# Nanobody contacts on the helices of ParA

Target, chromosome partitioning protein ParA from Gammaproteobacteria (possibly one domain of it): MFAKLKHLFQSEKTPERPVNENSEEAESLQAEITRLESGLQNNPADTGIQKQLMVKYTQAVKIFSAYKPYRHRVDDIFMRMDELRNTIRKNI

Starting binder, a nanobody numbered sequentially from its first residue: QVQLVESGGGLVRTGGSLRLSCAASGSTLSDYMVKWYRQAPGLQREWIATIFTDGFVVYASSVEGRFTGSRENEETVYLYLNNLEPEDTAVYYCEVEDPDTLEGYWGQGTQVTVSS

Co-folded model of the target and the binder:
Amino acid sequence: MFAKLKHLFQSEKTPERPVNENSEEAESLQAEITRLESGLQNNPADTGIQKQLMVKYTQAVKIFSAYKPYRHRVDDIFMRMDELRNTIRKNI
Amino acid sequence: QVQLVESGGGLVRTGGSLRLSCAASGSTLSDYMVKWYRQAPGLQREWIATIFTDGFVVYASSVEGRFTGSRENEETVYLYLNNLEPEDTAVYYCEVEDPDTLEGYWGQGTQVTVSS
């Protein structure tokens, strides 16, 4: 859904969407992150889970920054993303 | 293999502005997510902004509203620093990261010093 993620970009369509639609996307993405984090707890060295989680963190940072009710979550997500990246690089 | 050069740092007074640049040697940055970090002496490195491959920018709360990142061409990514405060004094680094492979490359940094 390219248009949903591009609301703030100058080069693409970017009207702000209603909060309900943004909340559903944001909460679904948070739930996916929680599931992947749990899976990583069970298998800390699983590179497939690590890569999926990095993708989801990157998506979350963009979505949460674009929607005012979720902007406060951005710093925490980036901190988790940065920590995971450091872990991945150490184990290679 | 990407080799990065940050530039544009300097000495400015409180309330001043600077434009930082991140450029790849002999290549473009269009396929890379570009992140800006800063590090003051004795402190941990702090993330401040991410400029995605499509030009979308995310900011840390500490700089939101004062700093602006942009991709103005394929070779260079900019970070505009406005309304600078002494607490913004740090070495500023860009890191490029391929979002698919997670490979990352750092520059050597550019010094920003904000005097009161």
């Amino acid at each position: 859904m390219f248009a949903k993620l591009k609301h703030l970009f100058q080069s693409e369509k970017t009207p702000e969407r209603p909060v309900n639609e943004n909340s559903e996307e944001a909460e679904s993405l948070q739930a996916e992150i929680t599931r992947l984090e749990s899976g990583l707890q069970n298998n800390p060295a699983d590179t497939g889970i690590q890569k999926q989680l990095m993708v989801k963190y990157t998506q979350a940072v963009k979505i949460f920054s674009a929607y005012k009710p979720y902007r406060h979550r951005v710093d925490d997500i980036f901190m988790r993303m940065d920590e995971l990246r450091n872990t991945i690089r150490k184990n290679i | 293999q990407v080799q990065l050069v940050e530039s544009g740092g300097g000495l400015v007074r409180t309330g001043g502005s600077l434009r930082l640049s991140c450029a790849a040697s002999g290549s473009t940055l269009s396929d890379y997510m570009v992140k800006w970090y800063r590090q003051a002496p004795g402190l941990q490195r702090e993330w401040i902004a991410t400029i995605f491959t499509d030009g979308f920018v995310v900011y840390a709360s500490s700089v939101e509203g004062r700093f602006t990142g942009s991709r103005e061409n394929e070779e260079t990514v900019y970070l505009y620093l406005n309304n600078l405060e002494p607490e913004d004094t740090a070495v500023y680094y860009c890191e490029v990261e391929d979002p698919d492979t997670l490979e990352g490359y750092w520059g050597q940094g550019t010094q920003v010093t904000v005097s009161s």

No laboratory measurements lie behind this account; the structures and all the effects on binding are computational predictions.

## CDR3 beside target Ile88

Trial 1 made the mutation leucine 102 to phenylalanine in CDR3 of the binder. It was predicted to be neutral, so the starting sequence remained the parent sequence. Leu102 had rested against target Ile88, while its backbone hydrogen-bonded to target Arg89. Phe102 kept both interactions and added a contact with target Met54. The larger nonpolar side chain was evidently accommodated, but the extra contact brought no predicted gain.

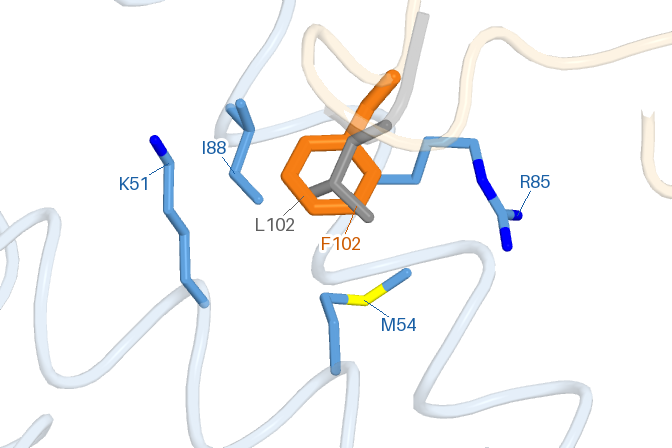
Leucine 102 to phenylalanine, with the old side chain in gray, the new one in orange and target residues Lys51, Met54, Arg85 and Ile88 in blue. The close-ups each come from a single predicted structure, whose polar contacts are dashed; only those that persist from model to model count as bonds in the text.

## CDR2 around target Lys62

Trial 2 combined two CDR2 mutations, phenylalanine 52 to methionine and glycine 55 to leucine. The pair was predicted to weaken binding, and the parent sequence was kept. Phe52 had lain against target Thr58 and Lys62, whereas Gly55 had no steady contact with the target. Neither new side chain could be placed reliably in the model. Losing the aromatic ring at 52 may have contributed, but the trial cannot separate that from the bulk added at 55.

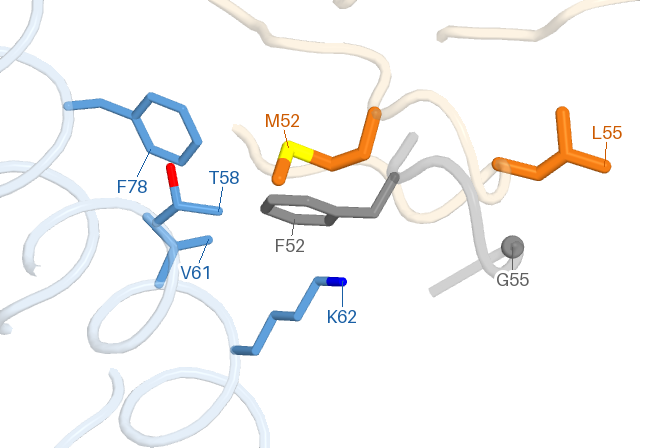
Phenylalanine 52 to methionine and glycine 55 to leucine, with target residues Thr58, Val61, Lys62 and Phe78.

Trial 3 paired phenylalanine 56 to glycine with valine 57 to threonine, again in CDR2. By the score the double mutant was inferior, and it was not carried forward. Phe56 had covered part of target Lys62; Val57 had made no lasting contact. The model gave no dependable position for either replacement. Glycine has no side chain with which to cover the lysine, a likely part of the loss, although the change at 57 came with it.

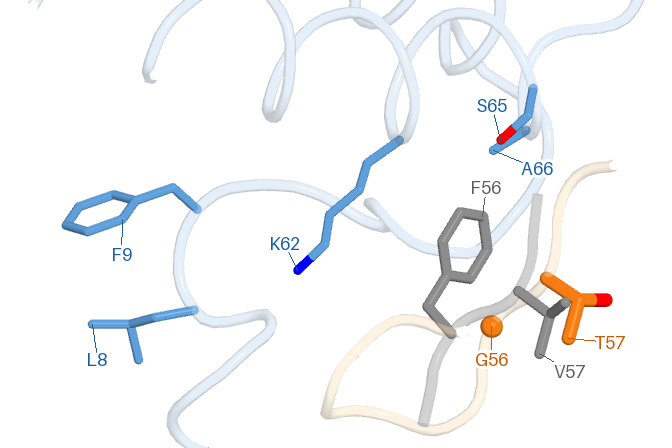
Phenylalanine 56 to glycine and valine 57 to threonine, with target residues Leu8, Phe9, Lys62, Ser65 and Ala66.

Trial 4 tested phenylalanine 52 to isoleucine alone. This mutation was predicted to be deleterious, and the parent sequence stood. With nothing else altered, the result belongs to position 52. Phe52 had touched target Thr58 and Lys62, and the placement of Ile52 was uncertain. Isoleucine is nonpolar too, so the missing aromatic ring is a plausible reason for the decline.

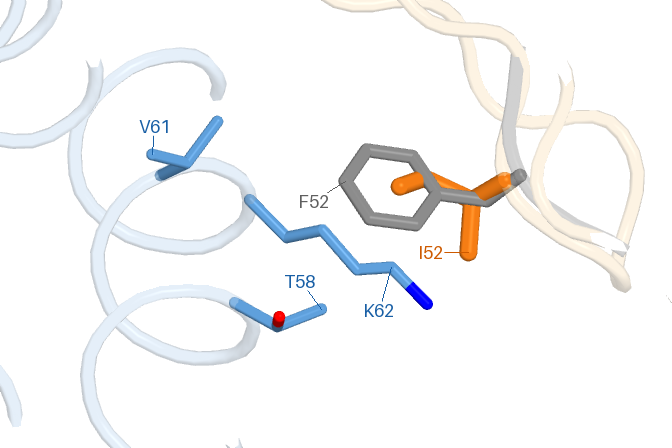
Phenylalanine 52 to isoleucine, laid onto the earlier design's pose, with target residues Thr58, Val61 and Lys62.

Trial 5 made the single mutation phenylalanine 56 to arginine. The modelled interface deteriorated, and the mutation was dropped. In the parent sequence, Phe56 offered target Lys62 an uncharged surface. Arginine brings a positive charge towards a residue that is itself positive, so repulsion is a reasonable inference. The model did not place Arg56 firmly enough to show where that charge would go.

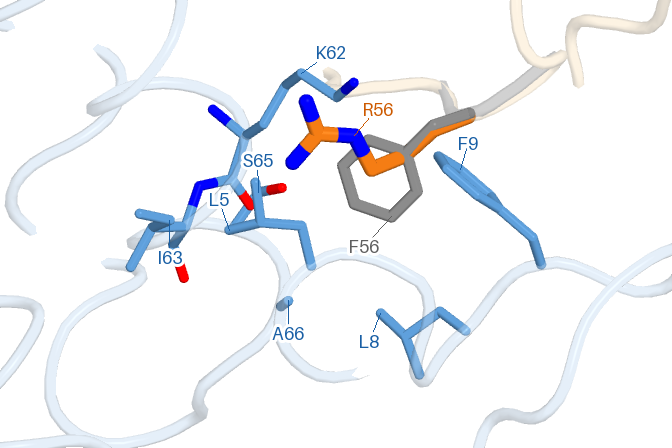
Phenylalanine 56 to arginine, laid onto the earlier design's pose, with target residues Leu5, Leu8, Phe9, Lys62, Ile63, Ser65 and Ala66.

Trial 6 changed a neighbouring CDR2 position, aspartate 54 to leucine. It was predicted to weaken binding, leaving the parent sequence unchanged. Asp54 had formed a salt bridge with target Lys62. Leucine has no charge and cannot replace that interaction, which probably accounts for at least part of the loss. No trustworthy position emerged for Leu54 itself.

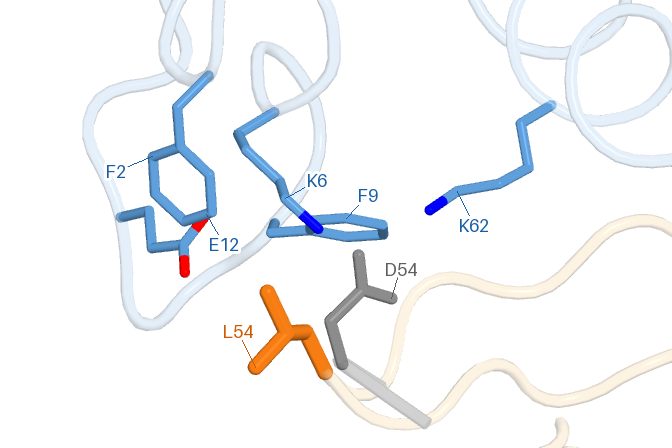
Aspartate 54 to leucine, laid onto the earlier design's pose, with target residues Phe2, Lys6, Phe9, Glu12 and Lys62.

Trial 7 joined phenylalanine 52 to histidine in CDR2 with glycine 104 to leucine in CDR3. The combination was inferior by the score, and neither mutation was retained. Phe52 had been in contact with target Thr58 and Lys62, while Gly104 had only grazed target Arg89. Both new side chains were poorly defined in the model. Histidine is aromatic but more polar than phenylalanine, which may suit this spot less well; the share due to Leu104 is unknown.

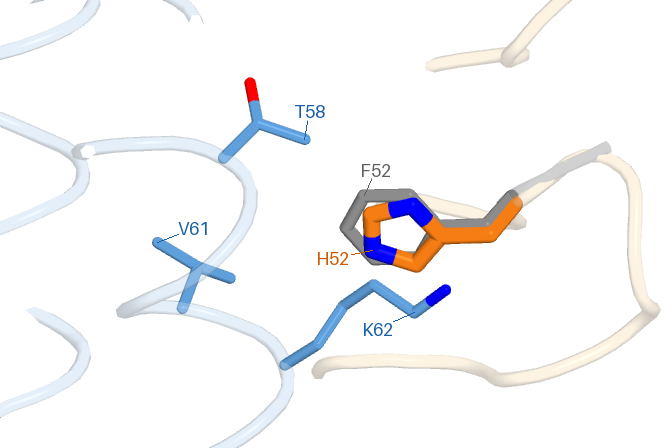
Phenylalanine 52 to histidine, laid onto the earlier design's pose, with target residues Thr58, Val61 and Lys62.

Trial 8 returned to position 56 with phenylalanine 56 to valine. It was predicted to strengthen binding by a large margin, and Val56 became part of the parent sequence. Like Phe56 before it, Val56 sat against target Lys62. A small nonpolar side chain therefore appears sufficient to cover the lysine without adding a like charge. The contacts alone, being the same in kind, do not explain why the predicted gain was so large.

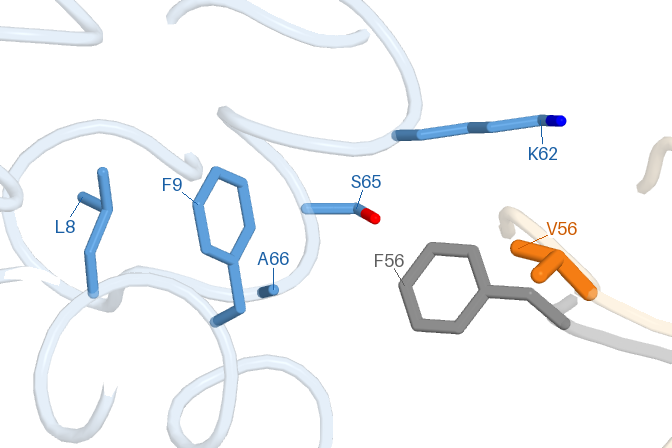
Phenylalanine 56 to valine, with target residues Leu8, Phe9, Lys62, Ser65 and Ala66.

Trial 9 combined phenylalanine 52 to tyrosine with valine 56 to leucine. The modelled interface became far worse, and the parent sequence kept Phe52 and Val56. By this stage Phe52 reached target Val61 as well as Thr58 and Lys62, and Val56 covered Lys62. Neither Tyr52 nor Leu56 had a reliable position. Tyrosine keeps the ring but adds a polar hydroxyl, and leucine is bulkier than valine; either could have been responsible, and the trial does not tell them apart.

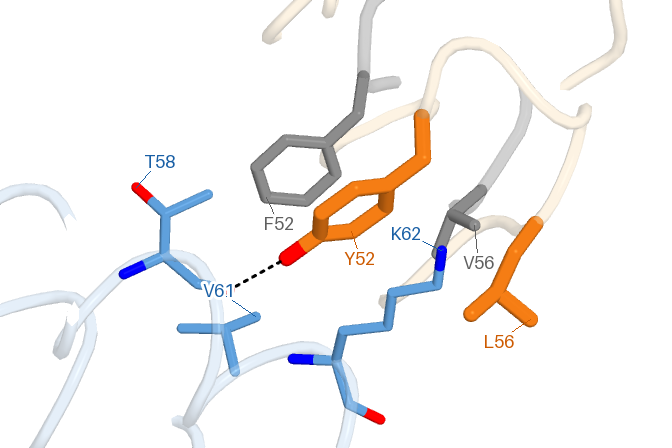
Phenylalanine 52 to tyrosine and valine 56 to leucine, with target residues Thr58, Val61 and Lys62.

## CDR3 near target Arg85 and Arg89

Trial 10 made the mutation glutamate 97 to tyrosine. It was predicted to be strongly deleterious and was not carried forward. Glu97 had formed salt bridges with target Arg85 and Arg89, also lying against Arg85. Tyrosine lacks the negative charge needed for those salt bridges, the most likely reason for the drop. The model did not resolve what Tyr97 would do instead.

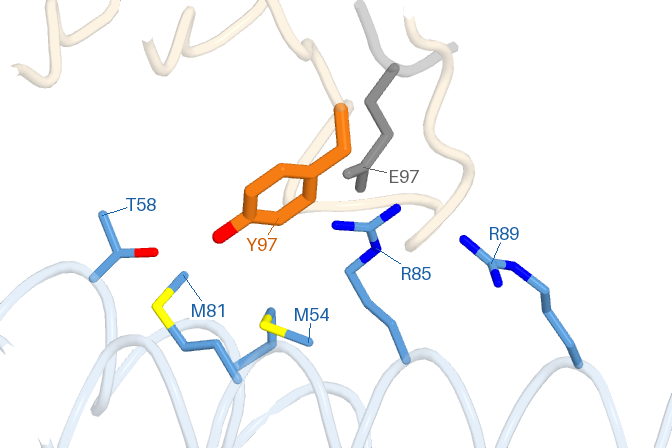
Glutamate 97 to tyrosine, with target residues Met54, Thr58, Met81, Arg85 and Arg89.

Trial 11 put together glycine 55 to aspartate in CDR2 and aspartate 98 to asparagine in CDR3. The pair was predicted to be beneficial, and both mutations entered the parent sequence. Neither position had a steady target contact before the change, and neither gained one after it. The contacts therefore do not explain the improvement, nor can it be assigned to Asp55 or Asn98 separately.

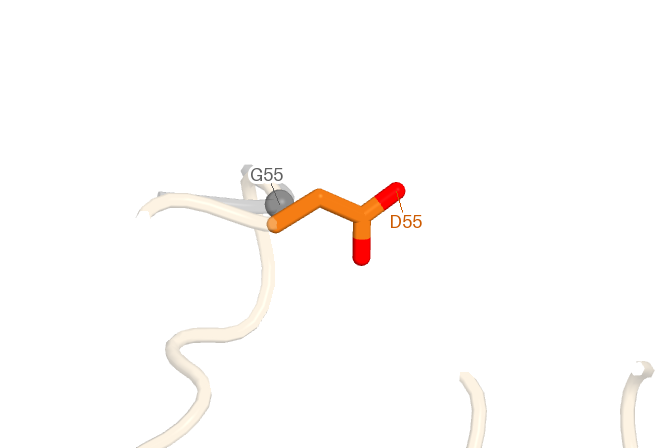
Glycine 55 to aspartate, with no target residue close enough to be drawn.

## From CDR2 to the end of CDR3

Trial 12 tested valine 58 to glycine in CDR2. Binding was predicted to be much weaker, so Val58 stayed. The valine had nestled against target Val61 and Ser65; with glycine, only marginal contact with those two residues remained. Loss of a nonpolar side chain beside target Val61 fits the result well.

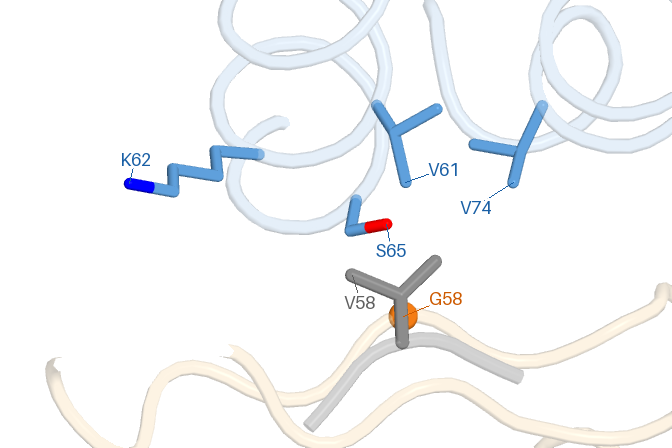
Valine 58 to glycine, with target residues Val61, Lys62, Ser65 and Val74.

Trial 13 coupled threonine 50 to serine in CDR2 with glycine 104 to arginine in CDR3. The double mutant was far inferior by the score, and the parent sequence was unchanged. Thr50 had made slight contact with target Phe78, and Gly104 with target Arg89. Neither substitute was placed with confidence. Arg104 would bring positive charge near a target arginine, a possible source of repulsion, but the contribution of Ser50 remains open.

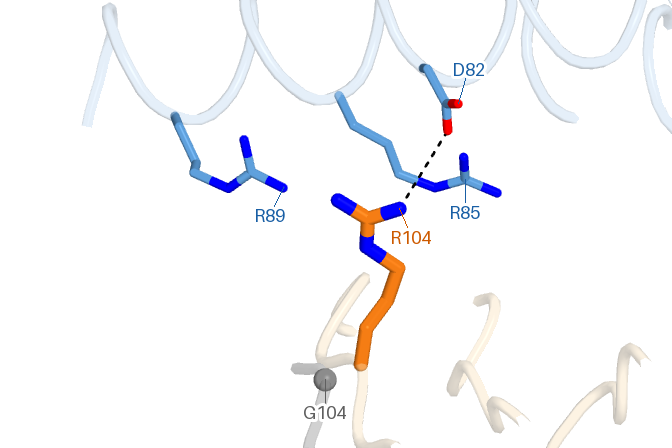
Glycine 104 to arginine, with target residues Asp82, Arg85 and Arg89.

Trial 14 made the CDR3 mutation threonine 101 to asparagine. Its predicted effect was neutral, and Thr101 was retained. Both the threonine and the asparagine made only a light contact with target Ile92. Exchanging one small polar side chain for another at this margin apparently altered little.

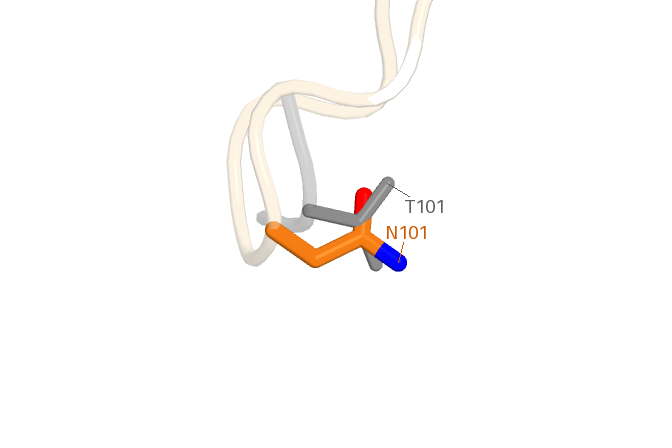
Threonine 101 to asparagine, with no target residue close enough to be drawn.

## CDR1 and CDR2 over the helices

Trial 15 combined lysine 35 to arginine in CDR1 with phenylalanine 52 to valine in CDR2. The pair was predicted to weaken binding severely, and neither mutation was kept. Lys35 had contacted target Phe78 and formed a salt bridge with target Asp82, despite lying near the like-charged Arg85 and Arg89. Phe52 had touched target Thr58, Val61 and Lys62. Both replacements were uncertain in the model. Arginine preserves the positive charge, whereas valine removes the aromatic ring, so the change at 52 is a plausible contributor, though not an isolated one.

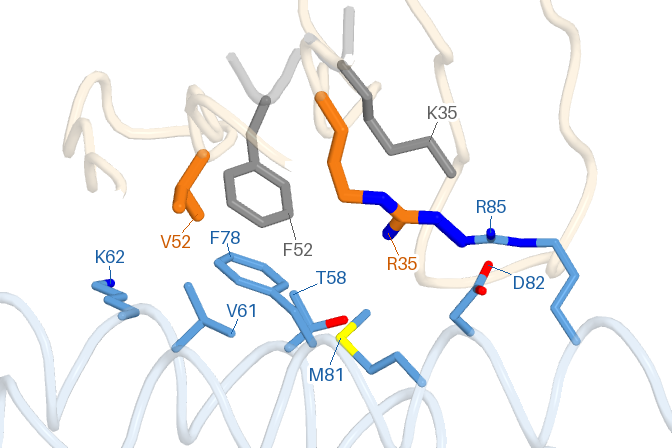
Lysine 35 to arginine and phenylalanine 52 to valine, with target residues Thr58, Val61, Lys62, Phe78, Met81, Asp82 and Arg85.

## CDR3 at target Met54 and Ile88

Trial 16 revisited position 102 with leucine 102 to histidine. It was predicted to improve binding, and His102 was taken into the parent sequence. His102 kept the contact with target Ile88 and the backbone hydrogen bond to Arg89, and added target Met54. Phe102 had gained the same Met54 contact without benefit, albeit in an earlier parent sequence, so that contact alone is an unlikely explanation. Elsewhere, binder Glu95 gained a salt bridge with target Arg85, Thr50 settled against target Phe78, and Lys35 was no longer close to target Arg89. The added charge pairing may have helped.

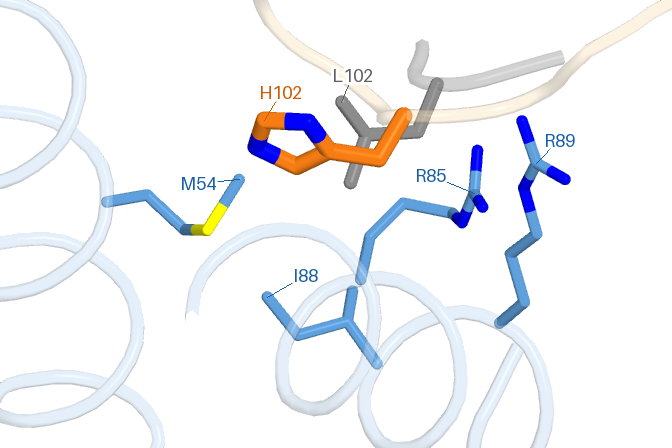
Leucine 102 to histidine, with target residues Met54, Arg85, Ile88 and Arg89.

The sequence from trial 16 was the best overall, with predicted binding far better than that of the starting nanobody. It carried Val56, Asp55, Asn98 and His102.

Final binder: QVQLVESGGGLVRTGGSLRLSCAASGSTLSDYMVKWYRQAPGLQREWIATIFTDDVVVYASSVEGRFTGSRENEETVYLYLNNLEPEDTAVYYCEVENPDTHEGYWGQGTQVTVSS

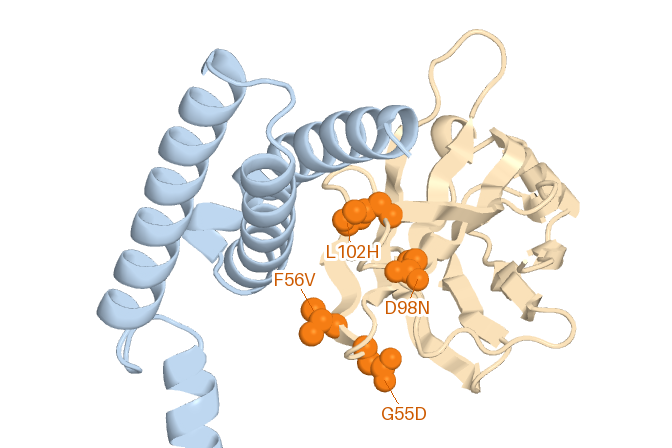
The whole final complex, with the target in pale blue, the binder in pale orange and the side chains that differ from the start shown as orange spheres.

## What this target wants from a binder

The predictions favor a binder that meets the target's helices with nonpolar side chains in CDR2 and negative charges in CDR3. Position 52 favors phenylalanine, beside target Thr58, Val61 and Lys62. Isoleucine was unfavorable on its own; methionine, histidine, tyrosine and valine also failed, but always alongside a second mutation.

Around target Lys62, aspartate at 54 supplies a salt bridge that leucine cannot. Position 56 favors a compact nonpolar residue: valine outranked phenylalanine, while arginine was unfavorable. Glycine and leucine appeared there only in losing pairs, so the case against them is less certain. At 58, valine is favored over glycine because it fills the space beside target Val61 and Ser65.

In CDR3, glutamate 97 matters for its charge, facing target Arg85 and Arg89, and glutamate 95 forms salt bridges with the same arginines, though it was never varied. Position 102 tolerates leucine or phenylalanine, with histidine preferred in the final setting. Position 101 seems permissive, at least towards asparagine.

Lysine 35 pairs with target Asp82, but its replacement was tested only together with a change at 52. Tyr37, Trp47 and Ser61 also contact the target and were never varied, so their importance is unproven even by computation. The gain from Asp55 and Asn98 is best treated as belonging to the pair.

The clearest things to avoid are a positive charge at 56, loss of the negative charge at 54 or 97, and loss of the nonpolar side chain at 58. Adding bulk or positive charge at 104 also looks unwise, though both attempts there were made in combination with another mutation.